# Side chains in a minibinder for arsenate reductase

The target is an arsenate reductase from Bacillaceae.

Target sequence: MKSDVQIFYVKNTPQVRKVREYFAKNGVRYSEKCLEREALTYEQLIEILQNSFRGVEEILSGRSAKVKKLIKEGIFIERLSIKQLHWLIQRHPDLLVNLIIVGRGRTLIGYQEEEMAGFLPREQKRQIFLESLKRAKILEADKQIV

Starting binder: QTIYDILEEAANEDPIDPEAVYQAASRWLRDNRDKLSPAATRQAKRQIRLFFIILVPPSQTPAGVYDDFADDDDQ

Modelled complex:
């Protein structure tokens, strides 16, 4: 069954549950993959990176011990080719941030409520943004600014 | 013209021109800097960020968006 969005996670944390709830509430078709059980494919890694703002830097965990160990062994993860990075991630999925959401031309790291709307169909995105804008305009009027 | 008017007009365009929006928002903040309270500035910057986050793919988002419109009191 074809899905619009893919969820990749290492551990099934509360943030992952929040993403599922958000997509279910908004009728988004999604698939999920637990990276400890099923390896990220090369094509999936490419899609994640192509649609991320910061690329490799953004998807690597800030967990210093494991990253530091690899650096000590002469492996600078951000300098690896995409093929080499894929090989490494297959062996060590815990090098990745815990939750990556991909679809509709976007990659989002972790559950960020305001950013989740980016995965919705265009007209829903527009309406959610316009509602946010309307609320902000009302709040500014109440505070008598500009 | 308020920033909210600028963003509303841009949100209804098809296709959206992200560079044009970035330049217009940057100019608006610069031109209105002395008229805005810190709270109003934070709110304007937040709405500008949300425009790009929600409506513009990262590949089309101008490089300066996250730096130029960051909340100084990112509390």
């Amino acid at each position: 069954m074809k899905s619009d969005v893919q969820i990749f996670y290492v551990k099934n944390t509360p943030q992952v549950r929040k993403v599922r709830e958000y997509f279910a509430k908004n009728g988004v078709r999604y698939s999920e993959k637990c990276l400890e059980r099923e390896a990220l494919t090369y094509e999936q890694l490419i899609e994640i990176l192509q649609n991320s703002f910061r690329g490799v830097e953004e998807i690597l965990s800030g967990r210093s011990a494991k990253v530091k160990k690899l650096i000590k062994e002469g492996i600078f993860i951000e300098r690896l080719s995409i093929k080499q990075l894929h090989w490494l991630i297959q062996r060590h999925p815990d090098l990745l941030v815990n939750l990556i959401i991909v679809g509709r031309g976007r990659t989002l790291i972790g559950y960020q409520e305001e950013e989740m709307a980016g995965f919705l169909p265009r007209e829903q995105k527009r309406q959610i943004f316009l509602e946010s804008l309307k609320r902000a305009k009302i709040l500014e009027a109440d505070k008598q600014i500009v | 013209q308020t920033i909210y008017d600028i963003l509303e007009e841009a949100a209804n365009e098809d296709p959206i021109d992200p560079e044009a929006v970035y330049q217009a928002a940057s100019r608006w903040l610069r031109d209105n800097r002395d008229k805005l309270s810190p709270a109003a500035t934070r709110q304007a910057k937040r709405q500008i960020r949300l425009f790009f986050i929600i409506l513009v793919p990262p590949s089309q988002t101008p490089a300066g968006v996250y730096d130029d419109f960051a909340d100084d009191d990112d509390q």

All structures and binding outcomes here are computed predictions, not experimental measurements.

## Binder helices 1 and 3

The starting binder is the template until a variant outperforms it. Its Y4, in helix 1, rests against target L133, A136, K137 and E140. Is the Y4F variant a tighter or a looser binder?

Prediction: neither. Phenylalanine keeps all four contacts, so the hydroxyl seems dispensable.

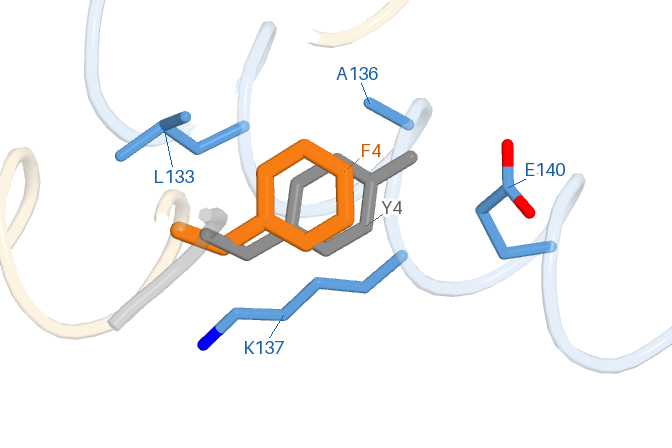
Y4F beside target L133, A136, K137 and E140, with the old side chain gray, the new one orange and target residues blue. Dashes in these pictures mark polar contacts in a single prediction; the text counts only contacts that most of the models share.

Binder I54, in helix 3, lies against target A117, K125 and F129, and its backbone hydrogen-bonds to R106. True or false: I54F would cost some binding.

Prediction: true, binding drops. The ring reaches target E114 and I128 and adds a backbone hydrogen bond to K125, but no longer packs against that lysine. Its rigid bulk may fit poorly.

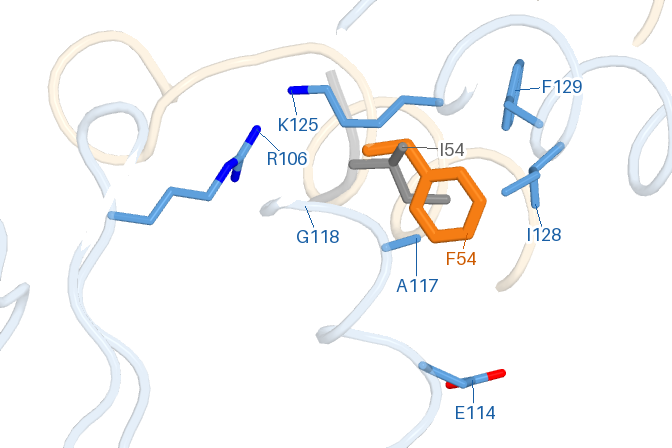
I54F among target R106, E114, A117, K125, I128 and F129.

Binder A39, in helix 3, has no lasting target contact. What does A39P do to the strength of the complex?

Prediction: nothing notable. Proline only grazes target K143, probably too peripheral a contact to matter.

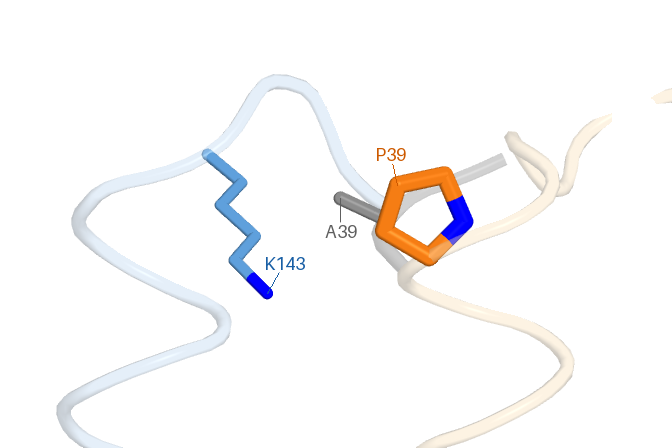
A39P near target K143.

Binder A11, in helix 1, touches target F129 and hydrogen-bonds through its backbone to R126. Binder L50, in helix 3, meets E114 and F129. Do A11Y and L50N together tighten or loosen binding?

Prediction: they loosen it greatly. The binder has no reliable modelled placement, so contacts cannot explain the loss. Crowding by tyrosine and removal of leucine's nonpolar surface are both candidates.

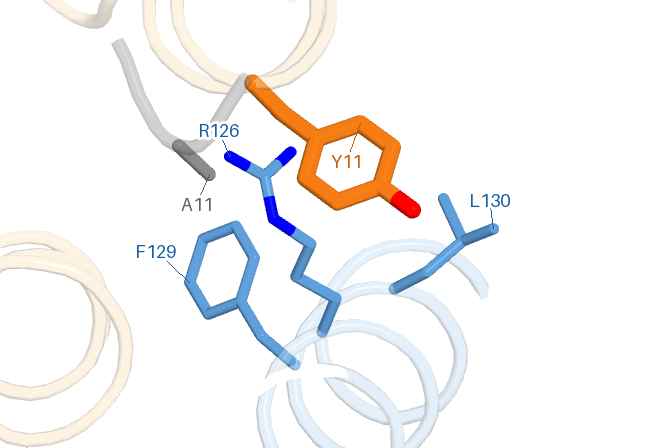
A11Y with target R126, F129 and L130.

Binder Y4 spans target L133, A136, K137 and E140, while binder F51, in helix 3, leans on F129. True or false: Y4L with F51V would sacrifice binding.

Prediction: true. L4 loses target L133 and E140, V51 still reaches F129, and binder A11 loses its hydrogen bond to R126. Smaller side chains may cover the target helix less well, though neither replacement can be singled out.

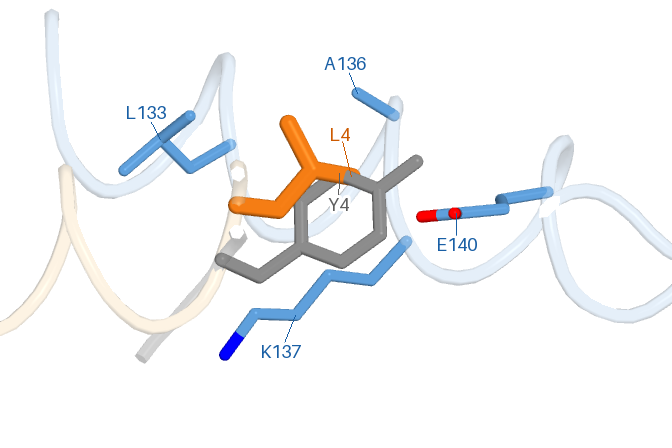
Y4L beside target L133, A136, K137 and E140.

Binder A11 and L50 both touch target F129. How does A11Q with L50N affect the complex's strength?

Prediction: hardly at all. Q11 lies against target F129 and L130, and N50 keeps F129 while hydrogen-bonding to S132. Since L50N is tolerated here, tyrosine at 11 probably caused the earlier loss, perhaps by being less accommodating than flexible glutamine.

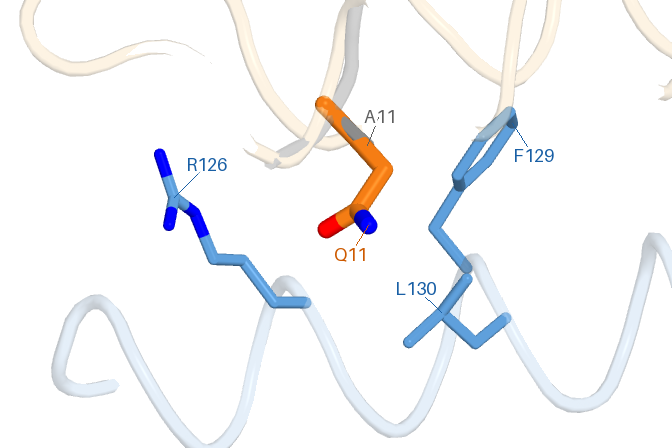
A11Q with target R126, F129 and L130.

## From the target's F129 helix to its F53 loop

Binder Q47, in helix 3, hydrogen-bonds to target S132 and touches L133 and A136. Binder Y66, in helix 4, rests on target F53. Is the variant with Q47M and Y66M tighter or looser?

Prediction: much tighter, and it becomes the template. M47 gives up the hydrogen bond but fits against target F129, S132, L133 and A136, a largely nonpolar patch that plausibly suits methionine. M66 keeps target F53 and adds a backbone hydrogen bond to target R54. Either replacement, or both, could supply the gain.

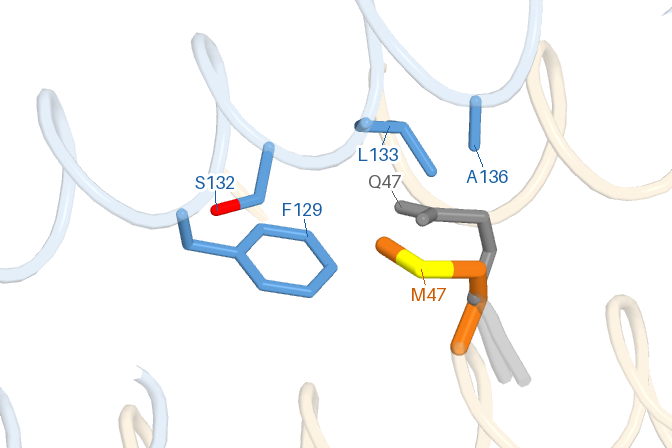
Q47M against target F129, S132, L133 and A136.

Binder E8, in helix 1, touches target L130. True or false: E8Q would reduce binding.

Prediction: false; binding is retained. Similarly shaped glutamine makes the same contact, suggesting the charge adds little.

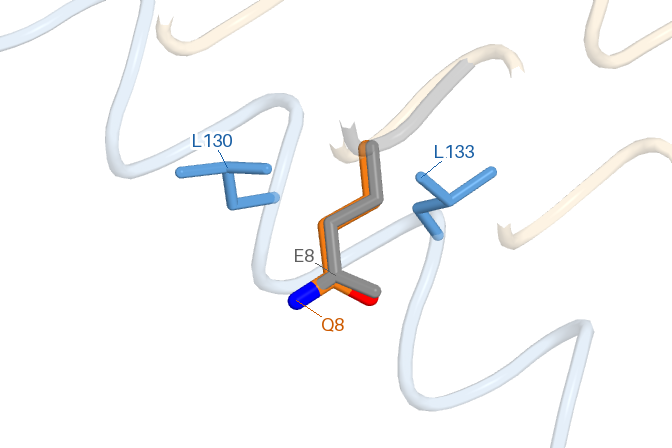
E8Q near target L130 and L133.

Binder P58, in the loop after helix 3, contacts target N51, F53 and R106. What does P58A do to the complex?

Prediction: it strengthens binding, and this variant is the new template. A58 leaves target R106, keeps N51 and F53, and forms a backbone-to-backbone hydrogen bond with G105. Alanine has the backbone NH that proline lacks, which likely permits this bond. Binder I53 and I54 also pick up target L108 and G118, respectively.

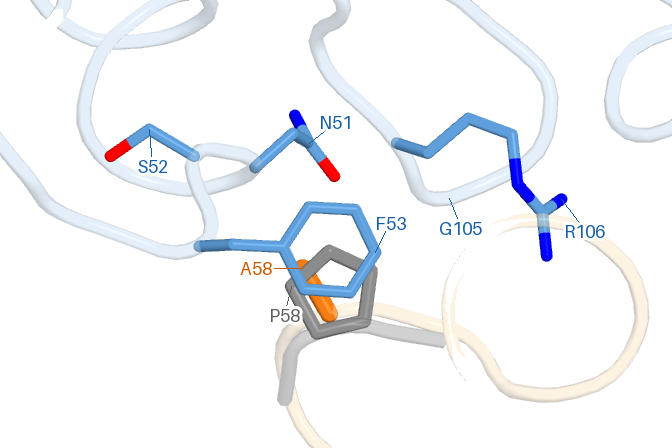
P58A beside target N51, S52, F53, G105 and R106.

Binder M47 covers the patch around target L133, and binder A58 bonds to G105. Do the reversions M47Q and A58P make a tighter or a looser binder?

Prediction: looser, so the template keeps M47 and A58. Q47 touches only target L133 and A136, and P58 loses the G105 bond. This fits the previous variant, but leaves M47's own contribution unresolved.

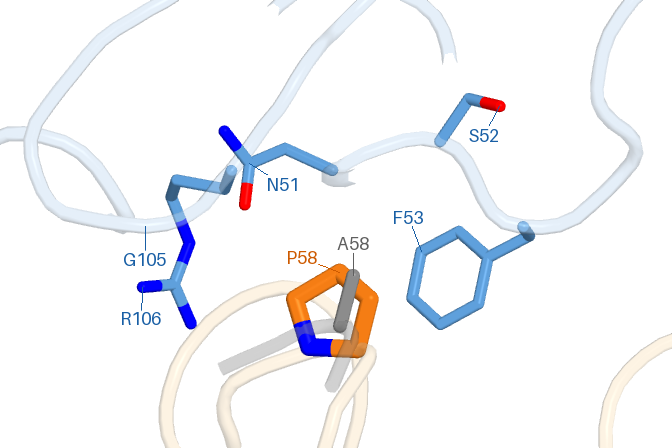
A58P beside target N51, S52, F53, G105 and R106.

## Along helix 3 and its neighbours

Binder A40, in helix 3, just brushes target E140. True or false: A40Y would cost binding.

Prediction: false; binding holds steady. Tyrosine settles against E140, but covering a charged residue at the rim probably earns little.

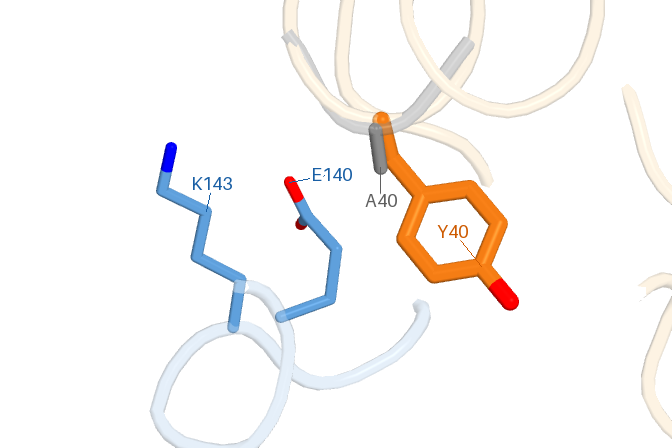
A40Y near target E140 and K143.

In helix 3, binder F52 skims target F53 and R106. Binder I54 contacts A117, G118, K125 and F129, with backbone bonds to R106 and K125. What do F52Y and I54M do to the complex's strength?

Prediction: nothing notable. Y52 stays marginal. M54 trades target A117 and G118 for I128, keeping the rest. A flexible nonpolar chain may adapt where phenylalanine could not.

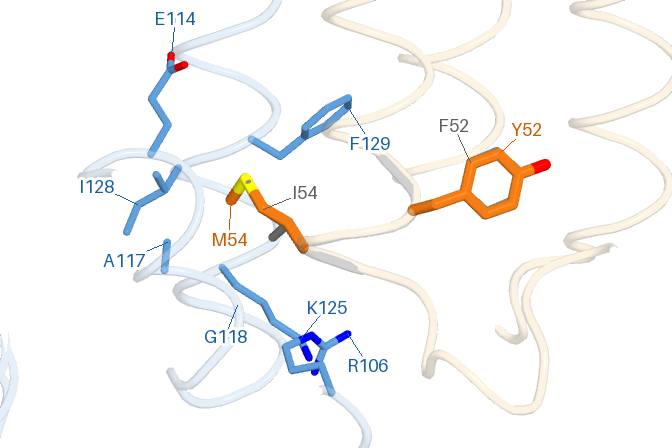
I54M and F52Y, with target residues including R106, A117, K125, I128 and F129.

Binder A11 now touches target F129 and L130, while loop residue A70 has no persistent partner. Is the variant with A11S and A70R tighter or looser?

Prediction: neither. S11 keeps target F129, loses L130 and bonds through its backbone to R126, while R70 remains unengaged. Serine is presumably small enough to stand in for alanine.

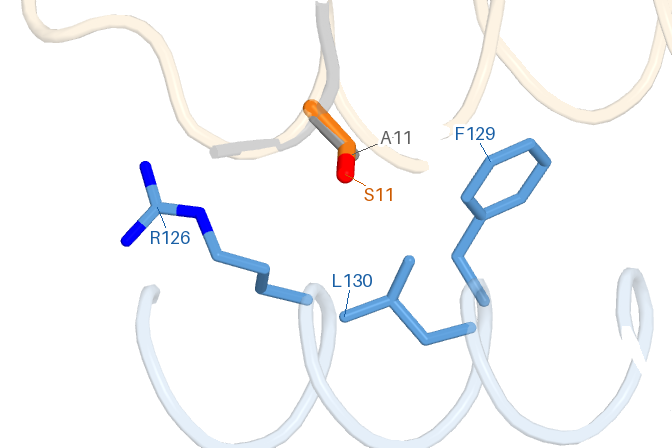
A11S with target R126, F129 and L130.

Binder I54 sits among target A117, G118, K125 and F129, and its neighbour L55 touches K125, R126 and F129. True or false: I54K with L55I would cost binding.

Prediction: true, and the loss is large. K54 hydrogen-bonds to the backbone of target E114 but no longer packs against A117 or K125. I55 loses R126, and binder L50 loses E115 and F129. A positive charge in a partly nonpolar site near target K125 may be costly, though the branched I55 could share responsibility.

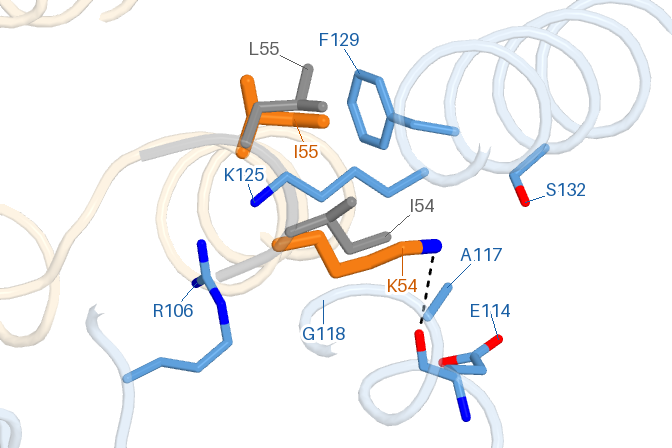
I54K and L55I, with target residues including R106, E114, G118, K125 and F129.

In helix 3, binder Q43 touches target A136, and binder F51 touches F129. How do Q43H and F51M change the complex's strength?

Prediction: very little. Both keep their partners, although binder M47 loses F129. Methionine seems an adequate nonpolar substitute for the ring.

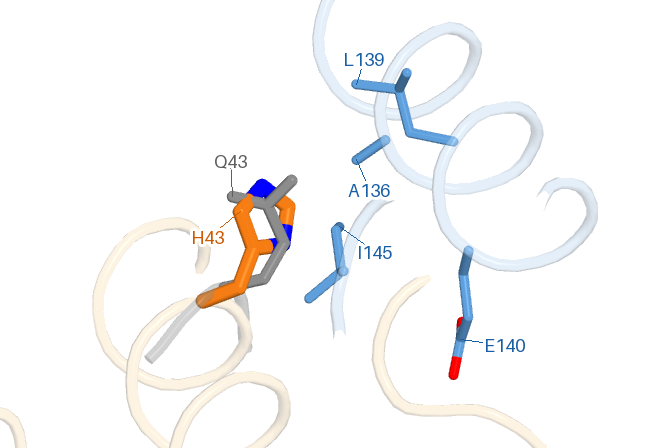
Q43H near target A136, L139, E140 and I145.

Binder Q43 meets target A136, and binder R46, one turn along, forms a salt bridge with E114. Do Q43N and R46N tighten or loosen binding?

Prediction: neither. N43 hydrogen-bonds to target E140, while N46 has no steady contact. The salt bridge may be worth little, or the new bond may offset its loss.

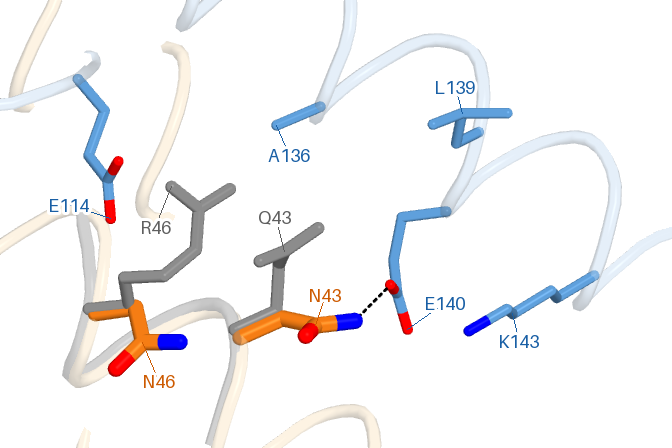
Q43N and R46N with target E114, A136, L139, E140 and K143.

Binder T61, in the loop before helix 4, rests on target F53. True or false: T61E would lower binding.

Prediction: true. E61 still touches target F53, but binder I54 loses its bond to K125, and M66 stops packing against target R54. A carboxylate may suit the aromatic surface poorly and shift the loop.

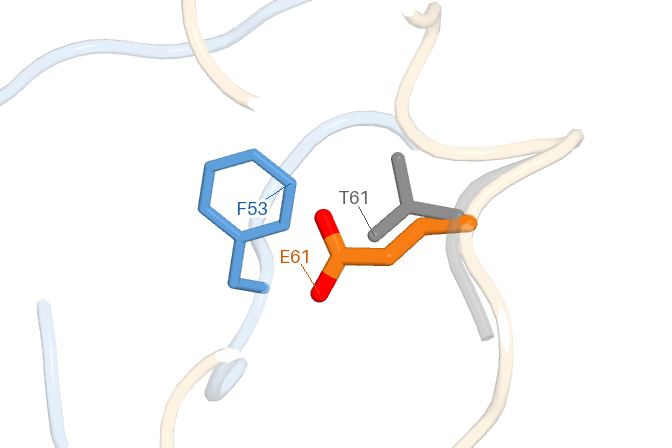
T61E beside target F53.

## What the target wants

The best design carries Q47M, P58A and Y66M, and is predicted to bind far better than the starting one.

Final binder: QTIYDILEEAANEDPIDPEAVYQAASRWLRDNRDKLSPAATRQAKRMIRLFFIILVPASQTPAGVMDDFADDDDQ

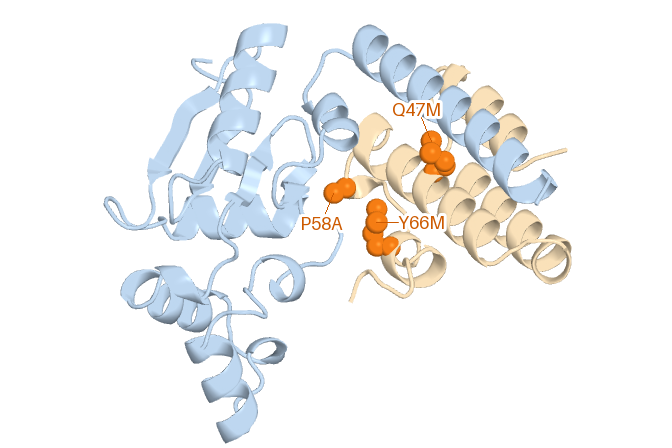
The final complex, with the target pale blue, the binder pale orange and side chains that differ from the start as orange spheres.

The predictions favor nonpolar coverage of target F129, L133 and A136. On the binder, that means tyrosine or phenylalanine at 4, methionine at 47, phenylalanine or methionine at 51, isoleucine or methionine at 54, and leucine kept at 55. Position 11 accepts alanine, serine or glutamine.

Around target F53, G105 and R106, the predictions favor backbone hydrogen bonds from binder 53, 54, 56 and 58. Alanine at 58 is the only individually demonstrated predicted gain, while the methionines at 47 and 66 earn their place as a pair. Threonine is preferred to glutamate at 61.

Binder positions 8, 39, 40, 43, 46, 50, 52 and 70 tolerate the replacements tried in at least one setting. The models argue against phenylalanine at 54, proline at 58, glutamate at 61 and probably tyrosine at 11, and against pairing Y4L with F51V or I54K with L55I.